User: My target is a heavy-metal-associated domain-containing protein from Gammaproteobacteria: MLTLKITDMTCNHCFGLINRAIKELDADAVVTADLTSRSINVQSSQSQDEILDALEEIGYPAKPESTCCSVDRSSKSQNTAN
The starting design is an antibody Fv: VH: QVQLQESGPGLVKPSETLSLTCTVSGGSKRESSRRKGWIRQPPGKGLEWIGSIYGRRSTNYNPSLKSRVTISVDTSKNQFSLKMNSMTAADTAVYYCARGQKQKPPPPGGLYSKTFGYWGQGTLVTVSS VL: QSALTQPPSVSGAPGQRVAISCTGSSANIGAGYAVHWYQQLPRTAPKLLIYGSSNRSSGVPDRFSGSQSGTSASLVITGLQPEDEADYFCQSEDSIERVLVFGTGTKVTVL

Predicted complex (target, then binder):
């Protein structure tokens, strides 16, 4: 179970696109969303990095949410090679 | 910068198997998980999508070619490959490898459509006796 | 599978405006699938010019613009330059069998 924060997921249409992208990567994935917290839960055999890359490709960058030891609160996206 | 280079034979006999390899240099940390694809262009004609591989295993192929096409990835070499069986003269074309790029979300009510932001220079494959 | 239809050629003098249409169907552009545009200079690989119907790729001049409406998309080049002489292809996705579909291509000639 992977929990991801997706700040740009503001509506069910956004989640529809996110779900489609993940299901394209893994047809057996189970994805549920909470639009209030703008987070998703993903059950998949694909790695976290593959899920994150899939979402970044469609313009919905995501961050892991459940890491208790994360201290970085000001990271900025800076690499546009992809 | 991401760069792609096709390699493989320029001449294939009818009924034989084409095997092409694309080498990716300058790729991201997780290059193996980026969308990769093959596109061909018969001389003087338009572009035809052959297929794509996403991540390590998720493949999708042009239905008209699907029965004879296999796309695979070799992550240890930063390479991905195309195999196409049963070649005929109609398969003579320039073959391009390509790789996806990040997009912005589609407009409201719109749908995401796959694109390729990085292309190899292409390699001509001629099918002839 | 149906290709997206483009005019075979368009032409204009330097500084003029040219437009290239890309006509699809309800199964692709009409279903809301985004349209991309590629520029192909002579004897070179295609280069992604416009993605997501209207977003310019890095380094693409703002004289290039794209739009999408109904079952069609359009690429517009204003202030036409000699280096814009190339083939231009639109591309989208078809909901039928999830095929990536290319347009038939348009040769832009600068007079």
């Amino acid at each position: 179970m992977l929990t991801l924060k997706i700040t740009d997921m503001t509506c069910n249409h956004c989640f529809g696109l996110i779900n489609r992208a993940i299901k394209e990567l893994d047809a057996d994935a189970v994805v549920t969303a909470d639009l209030t917290s703008r987070s998703i839960n993903v059950q998949s055999s694909q790695s976290q990095d593959e899920i994150l890359d899939a979402l970044e490709e469609i313009g919905y960058p995501a961050k892991p949410e459940s890491t208790c030891c994360s201290v970085d609160r000001s990271s900025k996206s800076q690499n546009t090679a992809n | 910068q991401v760069q792609l280079q096709e390699s493989g034979p320029g001449l294939v006999k009818p009924s034989e198997t084409l095997s092409l390899t694309c080498t990716v240099s300058g790729g991201s940390k997780r290059e193996s998980s980026r969308r990769k694809g093959w596109i061909r262009q018969p001389p003087g004609k338009g572009l035809e999508w052959i297929g794509s591989i996403y991540g390590r295993r998720s493949t999708n192929y042009n239905p008209s070619l699907k029965s004879r096409v296999t796309i695979s990835v070799d992550t240890s070499k930063n390479q991905f490959s195309l195999k196409m069986n049963s070649m005929t003269a109609a398969d003579t074309a320039v073959y391009y490898c390509a790789r996806g790029q990040k997009q912005k979300p589609p407009p409201p009510g719109g749908l995401y459509s796959k694109t390729f932001g990085y292309w190899g220079q292409g390699t001509l494959v001629t099918v002839s006796s | 599978q149906s290709a997206l239809t483009q005019p075979p050629s368009v032409s204009g003098a330097p500084g003029q405006r040219v437009a290239i249409s890309c006509t699809g169907s309800s199964a692709n552009i009409g279903a809301g699938y985004a349209v991309h545009w590629y520029q192909q200079l002579p004897r070179t690989a295609p280069k992604l010019l416009i993605y997501g119907s209207s977003n310019r790729s890095s380094g693409v001049p703002d004289r290039f613009s794209g739009s999408q409406s109904g079952t069609s998309a359009s690429l517009v080049i204003t202030g036409l330059q000699p280096e814009d002489e190339a083939d231009y292809f639109c591309q989208s996705e078809d909901s039928i069998e999830r095929v990536l579909v290319f347009g038939t291509g348009t040769k832009v000639t600068v007079l």
How does it sit on the target?

Reply: Every structure and binding effect here comes from prediction, not measurement. Numbering runs sequentially along each chain; binder residues are marked heavy or light, and unmarked ones are the target's.

The heavy chain covers a largely helical, acidic surface. Heavy Arg30, Arg34, Arg35, Arg56, Lys102 and Lys114 form salt bridges across Glu24, Glu50, Asp53, Glu56 and Glu57. Heavy Tyr54 rests on Leu25 and Ala54, while CDR-H3 reaches Leu17, Ile58 and the Gly59–Tyr60 loop.

User: Would heavy Leu111Tyr be a gain or a loss for binding?

Reply: Neither, by prediction. The leucine in CDR-H3 only grazes His13, Leu17 and Arg20, and the larger ring lies against them. Meanwhile heavy Arg34 loses its salt bridge to Asp53, perhaps offsetting that. The starting design remains the incumbent, meaning the best so far.

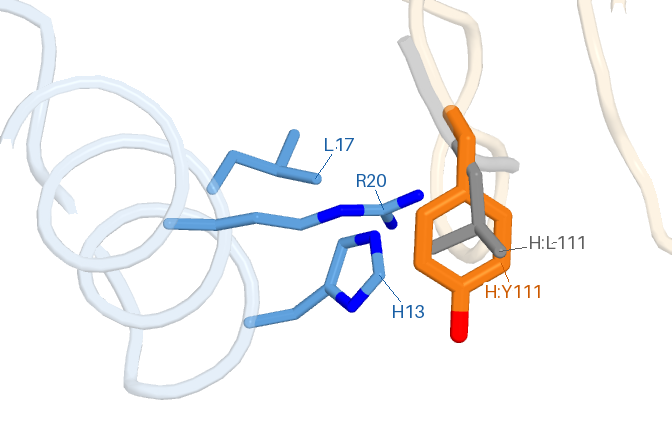
Heavy Leu111Tyr by His13, Leu17 and Arg20, with the old side chain gray, the new one orange and target residues blue. Here and below, any dashes link polar atoms that lie close in one sampled model; the discussion ignores those that don't recur across predictions.

User: Tell me whether heavy Gln101Lys affects binding.

Reply: It doesn't appear to in the model. Either side chain merely brushes Glu57, so the added charge finds no salt bridge. Heavy Tyr112 loses its hold on Glu57, and the mutation is left behind.

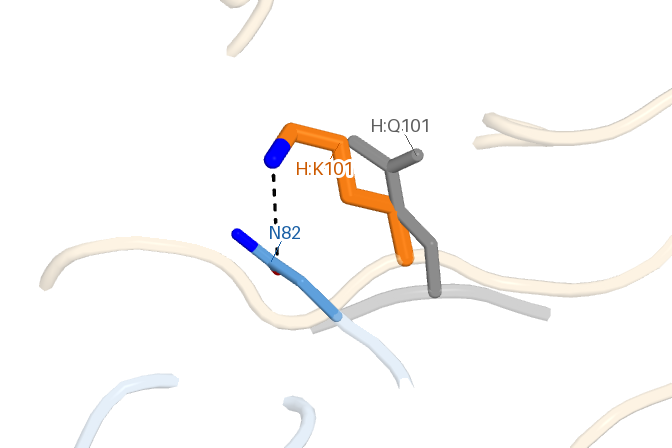
Heavy Gln101Lys, shown with Asn82.

User: Is the variant with heavy Arg34Glu, Arg35Val and Tyr54Arg a stronger binder than the incumbent?

Reply: No, it is predicted to be far weaker, with no reliable placement on the target. The old arginines pair with Asp53, Glu24 and Glu57, and the tyrosine hydrogen-bonds to Glu57. Removing those cations and putting an acid near Asp53 plausibly spoils the charge match, though no single mutation can be blamed.

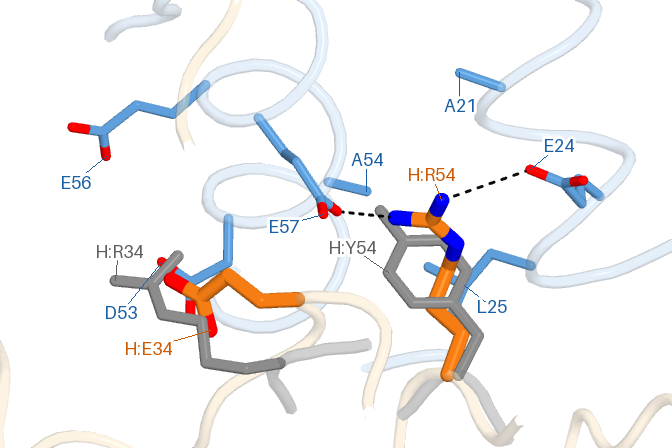
Heavy Tyr54Arg and Arg34Glu, with Glu24, Leu25, Asp53 and Glu57 among the target residues.

User: Would heavy Lys102Arg with light Arg98Lys be a gain or a loss?

Reply: Neither is expected. Both swaps conserve charge, and heavy Arg102 keeps the salt bridge to Glu56. Light position 98, in CDR-L3, goes from no stable contact to skimming Arg20, while heavy Arg35 loses its pairing with Glu24. The incumbent stays.

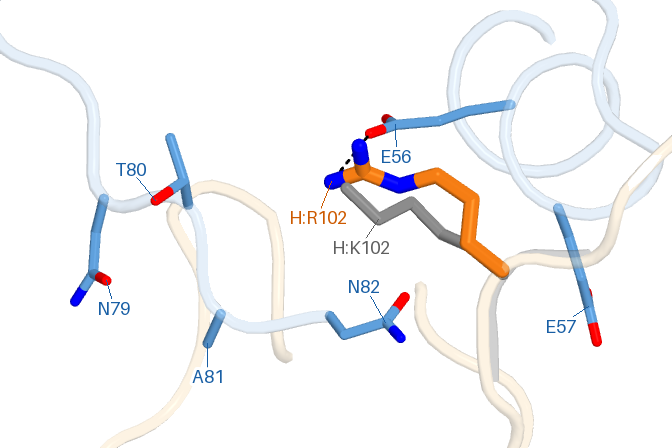
Heavy Lys102Arg, shown with Glu56, Glu57 and Asn79 through Asn82.

User: Tell me whether heavy Arg30Tyr affects binding.

Reply: It seems to: predicted binding weakens. This CDR-H1 arginine lies against Asp49 and salt-bridges Asp53, whereas tyrosine engages only Asp49, with a hydrogen bond. Heavy Tyr54 and Tyr112 also lose contacts with Glu57, although light Glu93 pairs with Arg20. A neutral ring probably suits this acidic patch less well than a cation.

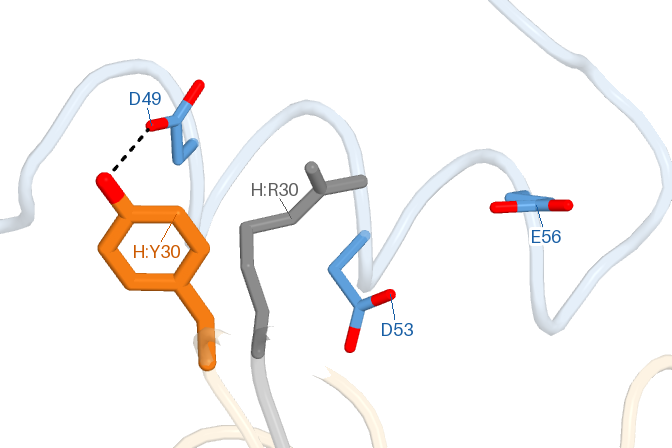
Heavy Arg30Tyr near Asp49, Asp53 and Glu56.

User: Is the heavy Pro106Ile variant stronger than the incumbent?

Reply: No, it is computed to be equivalent. Proline rests on Leu17; isoleucine gives that up, and its backbone amide, able to donate where proline's cannot, can explain a new hydrogen bond to His13. Heavy Gly110 loses its own bond to His13, so contacts seem mostly reshuffled. Proline stays.

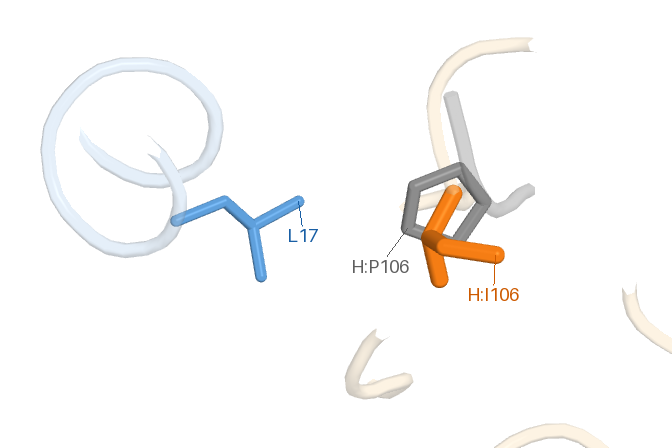
Heavy Pro106Ile beside Leu17.

User: Would heavy Ser33Asp with heavy Gly55Tyr be a gain or a loss?

Reply: A large predicted loss, with no trustworthy docking. The serine touches Glu50 and hydrogen-bonds to Asp53, so aspartate there could be repelled. The CDR-H2 glycine sits just within reach of Leu25 and Glu50, where a ring may not fit. Either or both could be responsible.

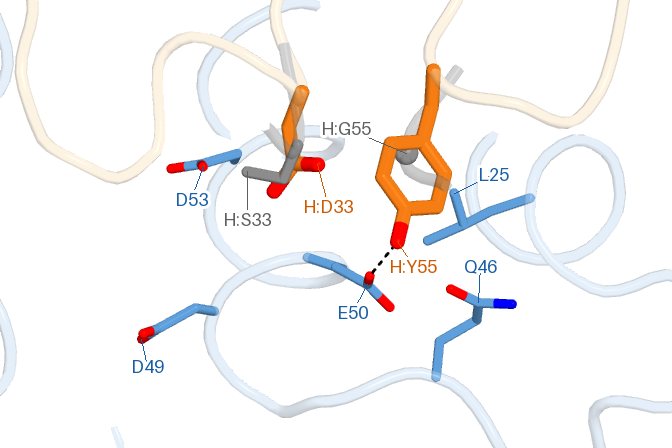
Heavy Ser33Asp and Gly55Tyr with Leu25, Gln46, Asp49, Glu50 and Asp53.

User: Tell me whether heavy Lys102Gln affects binding.

Reply: It doesn't appear to, computationally. Glutamine still leans on Glu56 but cannot form the salt bridge, while light Glu93 gains one with Arg20. Since lysine, arginine and glutamine fare alike, charge here looks dispensable. The incumbent keeps lysine.

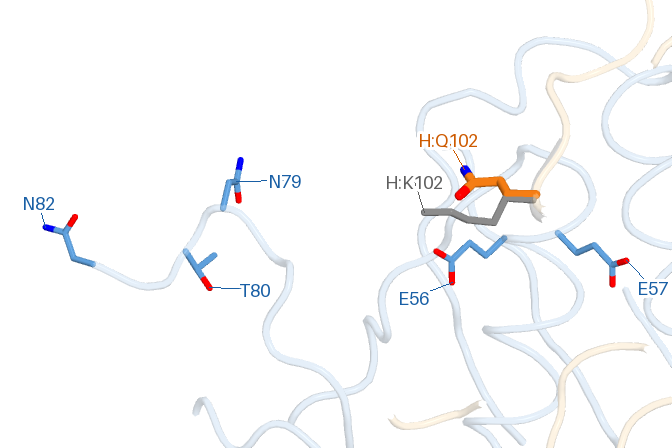
Heavy Lys102Gln with Glu56, Glu57, Asn79, Thr80 and Asn82.

User: Is the variant with heavy Gly55Ala and Lys114Gly stronger than the incumbent?

Reply: No, weaker in the prediction. The CDR-H3 lysine's salt bridge to Glu24 goes, as does heavy Arg34's to Asp53, and the alanine makes no lasting contact. Lost charge pairing is a plausible cause, but the glycine replacement may contribute too.

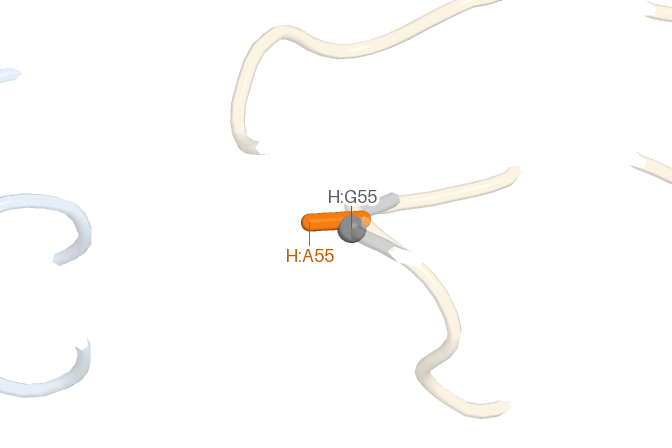
Heavy Gly55Ala, with the old binder overlaid on the new pose and no target residue near enough to draw.

User: Would heavy Arg99Leu be a gain or a loss?

Reply: Neither, as modelled. At this spot near the base of CDR-H3, neither residue holds the target consistently. Heavy Arg30 and Ser33 slip off Asp49 and Glu50 without evident cost, and the incumbent stands.

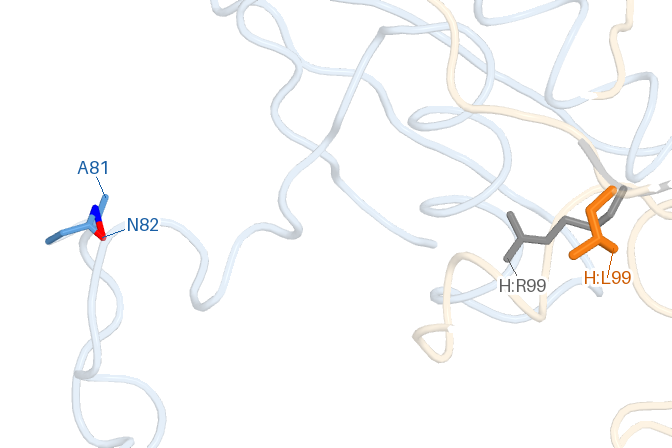
Heavy Arg99Leu, shown with Ala81 and Asn82.

User: Tell me whether heavy Tyr54Leu with heavy Tyr112Lys affects binding.

Reply: It seems to: predicted binding weakens sharply, and no dependable complex emerges. Both tyrosines hydrogen-bond to Glu57, and between them they cover Leu25, Ala54 and Ile58. Leucine cannot supply such a bond, and lysine may dislike the nonpolar surface at Ile58, but their effects can't be separated.

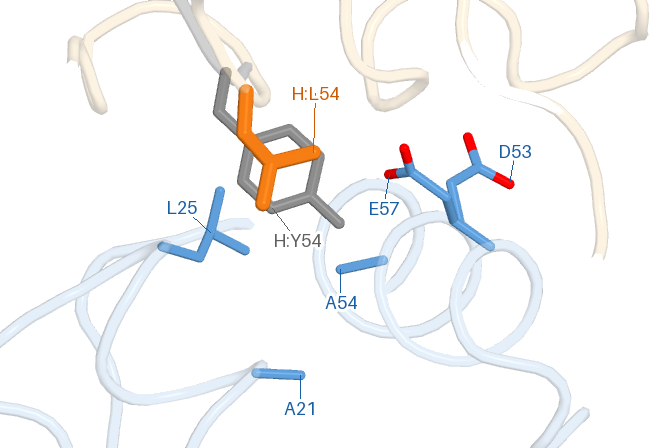
Heavy Tyr54Leu with Ala21, Leu25, Asp53, Ala54 and Glu57.

User: Is the heavy Pro105Lys variant stronger than the incumbent?

Reply: Yes, it is predicted to be stronger, and it becomes the incumbent. Lysine keeps proline's contact with Gly59 and Tyr60 and extends to a salt bridge with Asp8. Nearby, heavy Gln103 adds hydrogen bonds to the backbone of Glu56 and Glu57, although heavy Tyr54 lets go of Glu57. Longer reach and a freer loop backbone may both help.

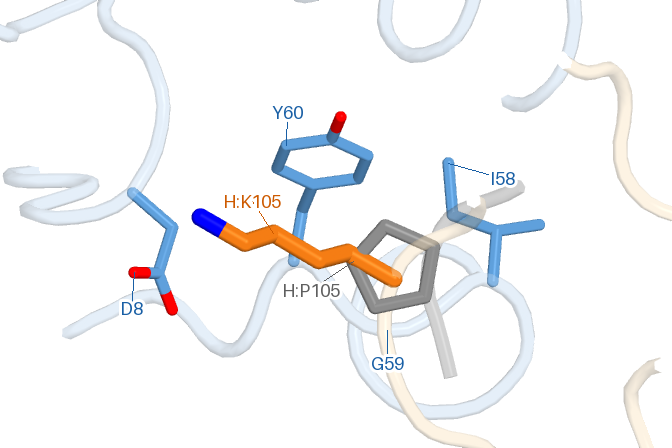
Heavy Pro105Lys with Asp8, Ile58, Gly59 and Tyr60.

User: Would adding heavy Tyr54Gln and Tyr112Pro be a gain or a loss?

Reply: A predicted gain, and both are carried forward. Glutamine stays on Leu25, trading the tyrosine's hydrogen bond to Ala54's backbone for one to Glu50's. In the incumbent, heavy Tyr112 spans Leu17, Arg20, Ala21 and Ile58 and bonds to Ala21 and Glu24; proline retains only Leu17 and Ile58. Heavy Lys105 also loses its Asp8 bridge.

These contacts don't explain the gain, though proline might stiffen the loop usefully. Evidently the tyrosines are replaceable, and the choice of substitutes matters.

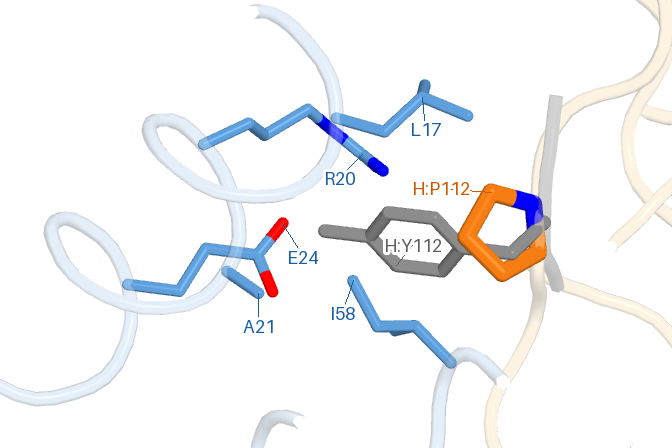
Heavy Tyr112Pro with Leu17, Arg20, Ala21, Glu24 and Ile58.

User: Tell me whether heavy Gln54Leu with light Arg98Lys affects binding.

Reply: It seems to: modelled binding weakens, so both are dropped. Leucine keeps Leu25 but forfeits the hydrogen bond to Glu50's backbone. Light Arg98 now lies against Glu24, a contact lysine fails to hold, and light Tyr33 and Glu93 lose Arg20. The same light mutation appeared in a neutral variant when that arginine was unengaged, so that result cannot clear it here.

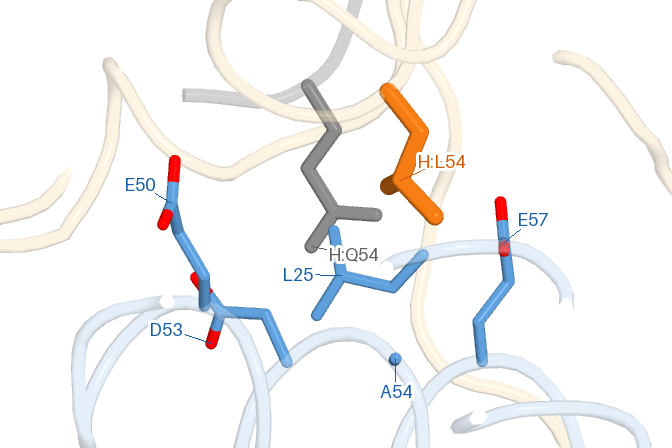
Heavy Gln54Leu with Leu25, Glu50, Asp53, Ala54 and Glu57.

User: Is the variant with heavy Ser33Ala, Lys102Met and Tyr118His stronger than the incumbent?

Reply: Yes, stronger by prediction, and it takes over. Alanine gives up serine's hydrogen bond but nestles against Asp49, Glu50 and Asp53. Methionine lies along Glu56 and Glu57, where lysine by now only touches Glu56. Heavy position 118 has no persistent contact either way. Heavy Arg56 and Ser58 gain hydrogen bonds, while heavy Arg30 and Arg34 lose their Asp53 bridges. Closer packing may outweigh those losses, but no mutation earns the credit alone.

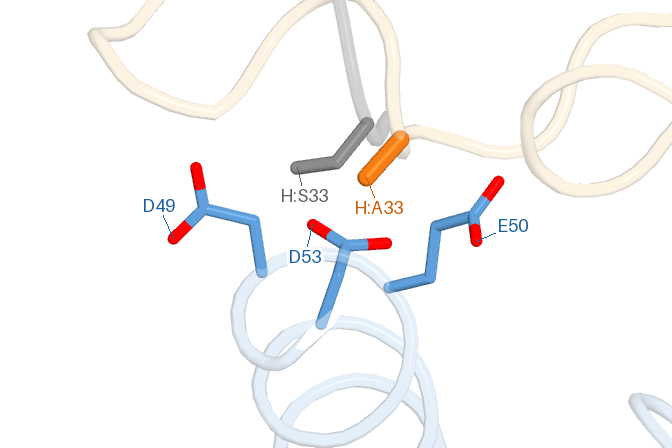
Heavy Ser33Ala with Asp49, Glu50 and Asp53.

User: Which design is best overall?

Reply: That one, combining heavy Ser33Ala, Tyr54Gln, Lys102Met, Pro105Lys, Tyr112Pro and Tyr118His. It is predicted to bind far better than the start, with a confidently modelled interface: VH: QVQLQESGPGLVKPSETLSLTCTVSGGSKRESARRKGWIRQPPGKGLEWIGSIQGRRSTNYNPSLKSRVTISVDTSKNQFSLKMNSMTAADTAVYYCARGQMQKKPPPGGLPSKTFGHWGQGTLVTVSS VL: QSALTQPPSVSGAPGQRVAISCTGSSANIGAGYAVHWYQQLPRTAPKLLIYGSSNRSSGVPDRFSGSQSGTSASLVITGLQPEDEADYFCQSEDSIERVLVFGTGTKVTVL

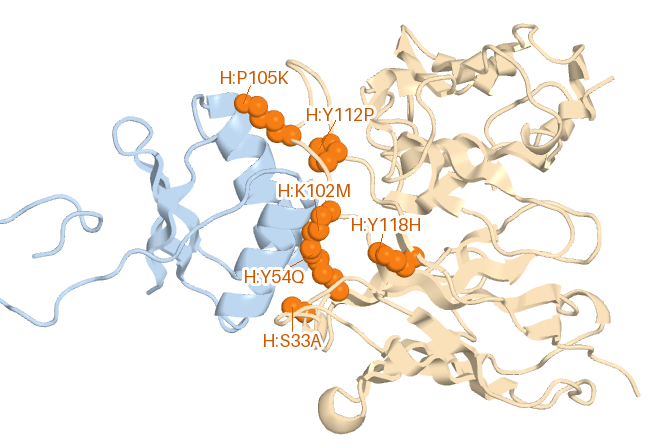
The final complex, with the target pale blue, the binder pale orange and side chains that differ from the start as orange spheres.

User: So what does this target want from a binder?

Reply: The predictions favor cations facing its acids: heavy Arg30 at Glu56, heavy Arg35 at Glu57, and heavy Lys114 and light Arg98 at Glu24. They favor compact nonpolar contact with Leu17 and Ile58, from heavy Pro106 and Pro112, and lysine at heavy 105 along Gly59 and Tyr60, the only gain traced to a single mutation. Heavy Gln103 pairs backbones with Glu57, and light Tyr33 holds Arg20.

More tentatively, since these changed in groups, they favor a small uncharged residue at heavy 33, glycine at heavy 55 and a polar, neutral residue against Leu25 at heavy 54. Heavy 102 needs to reach Glu56 but apparently needs no charge.

They argue against acids at heavy 33 or 34, removing the cations at heavy 30, 35 or 114, and leucine or arginine at heavy 54, though only heavy 30 is tested in isolation.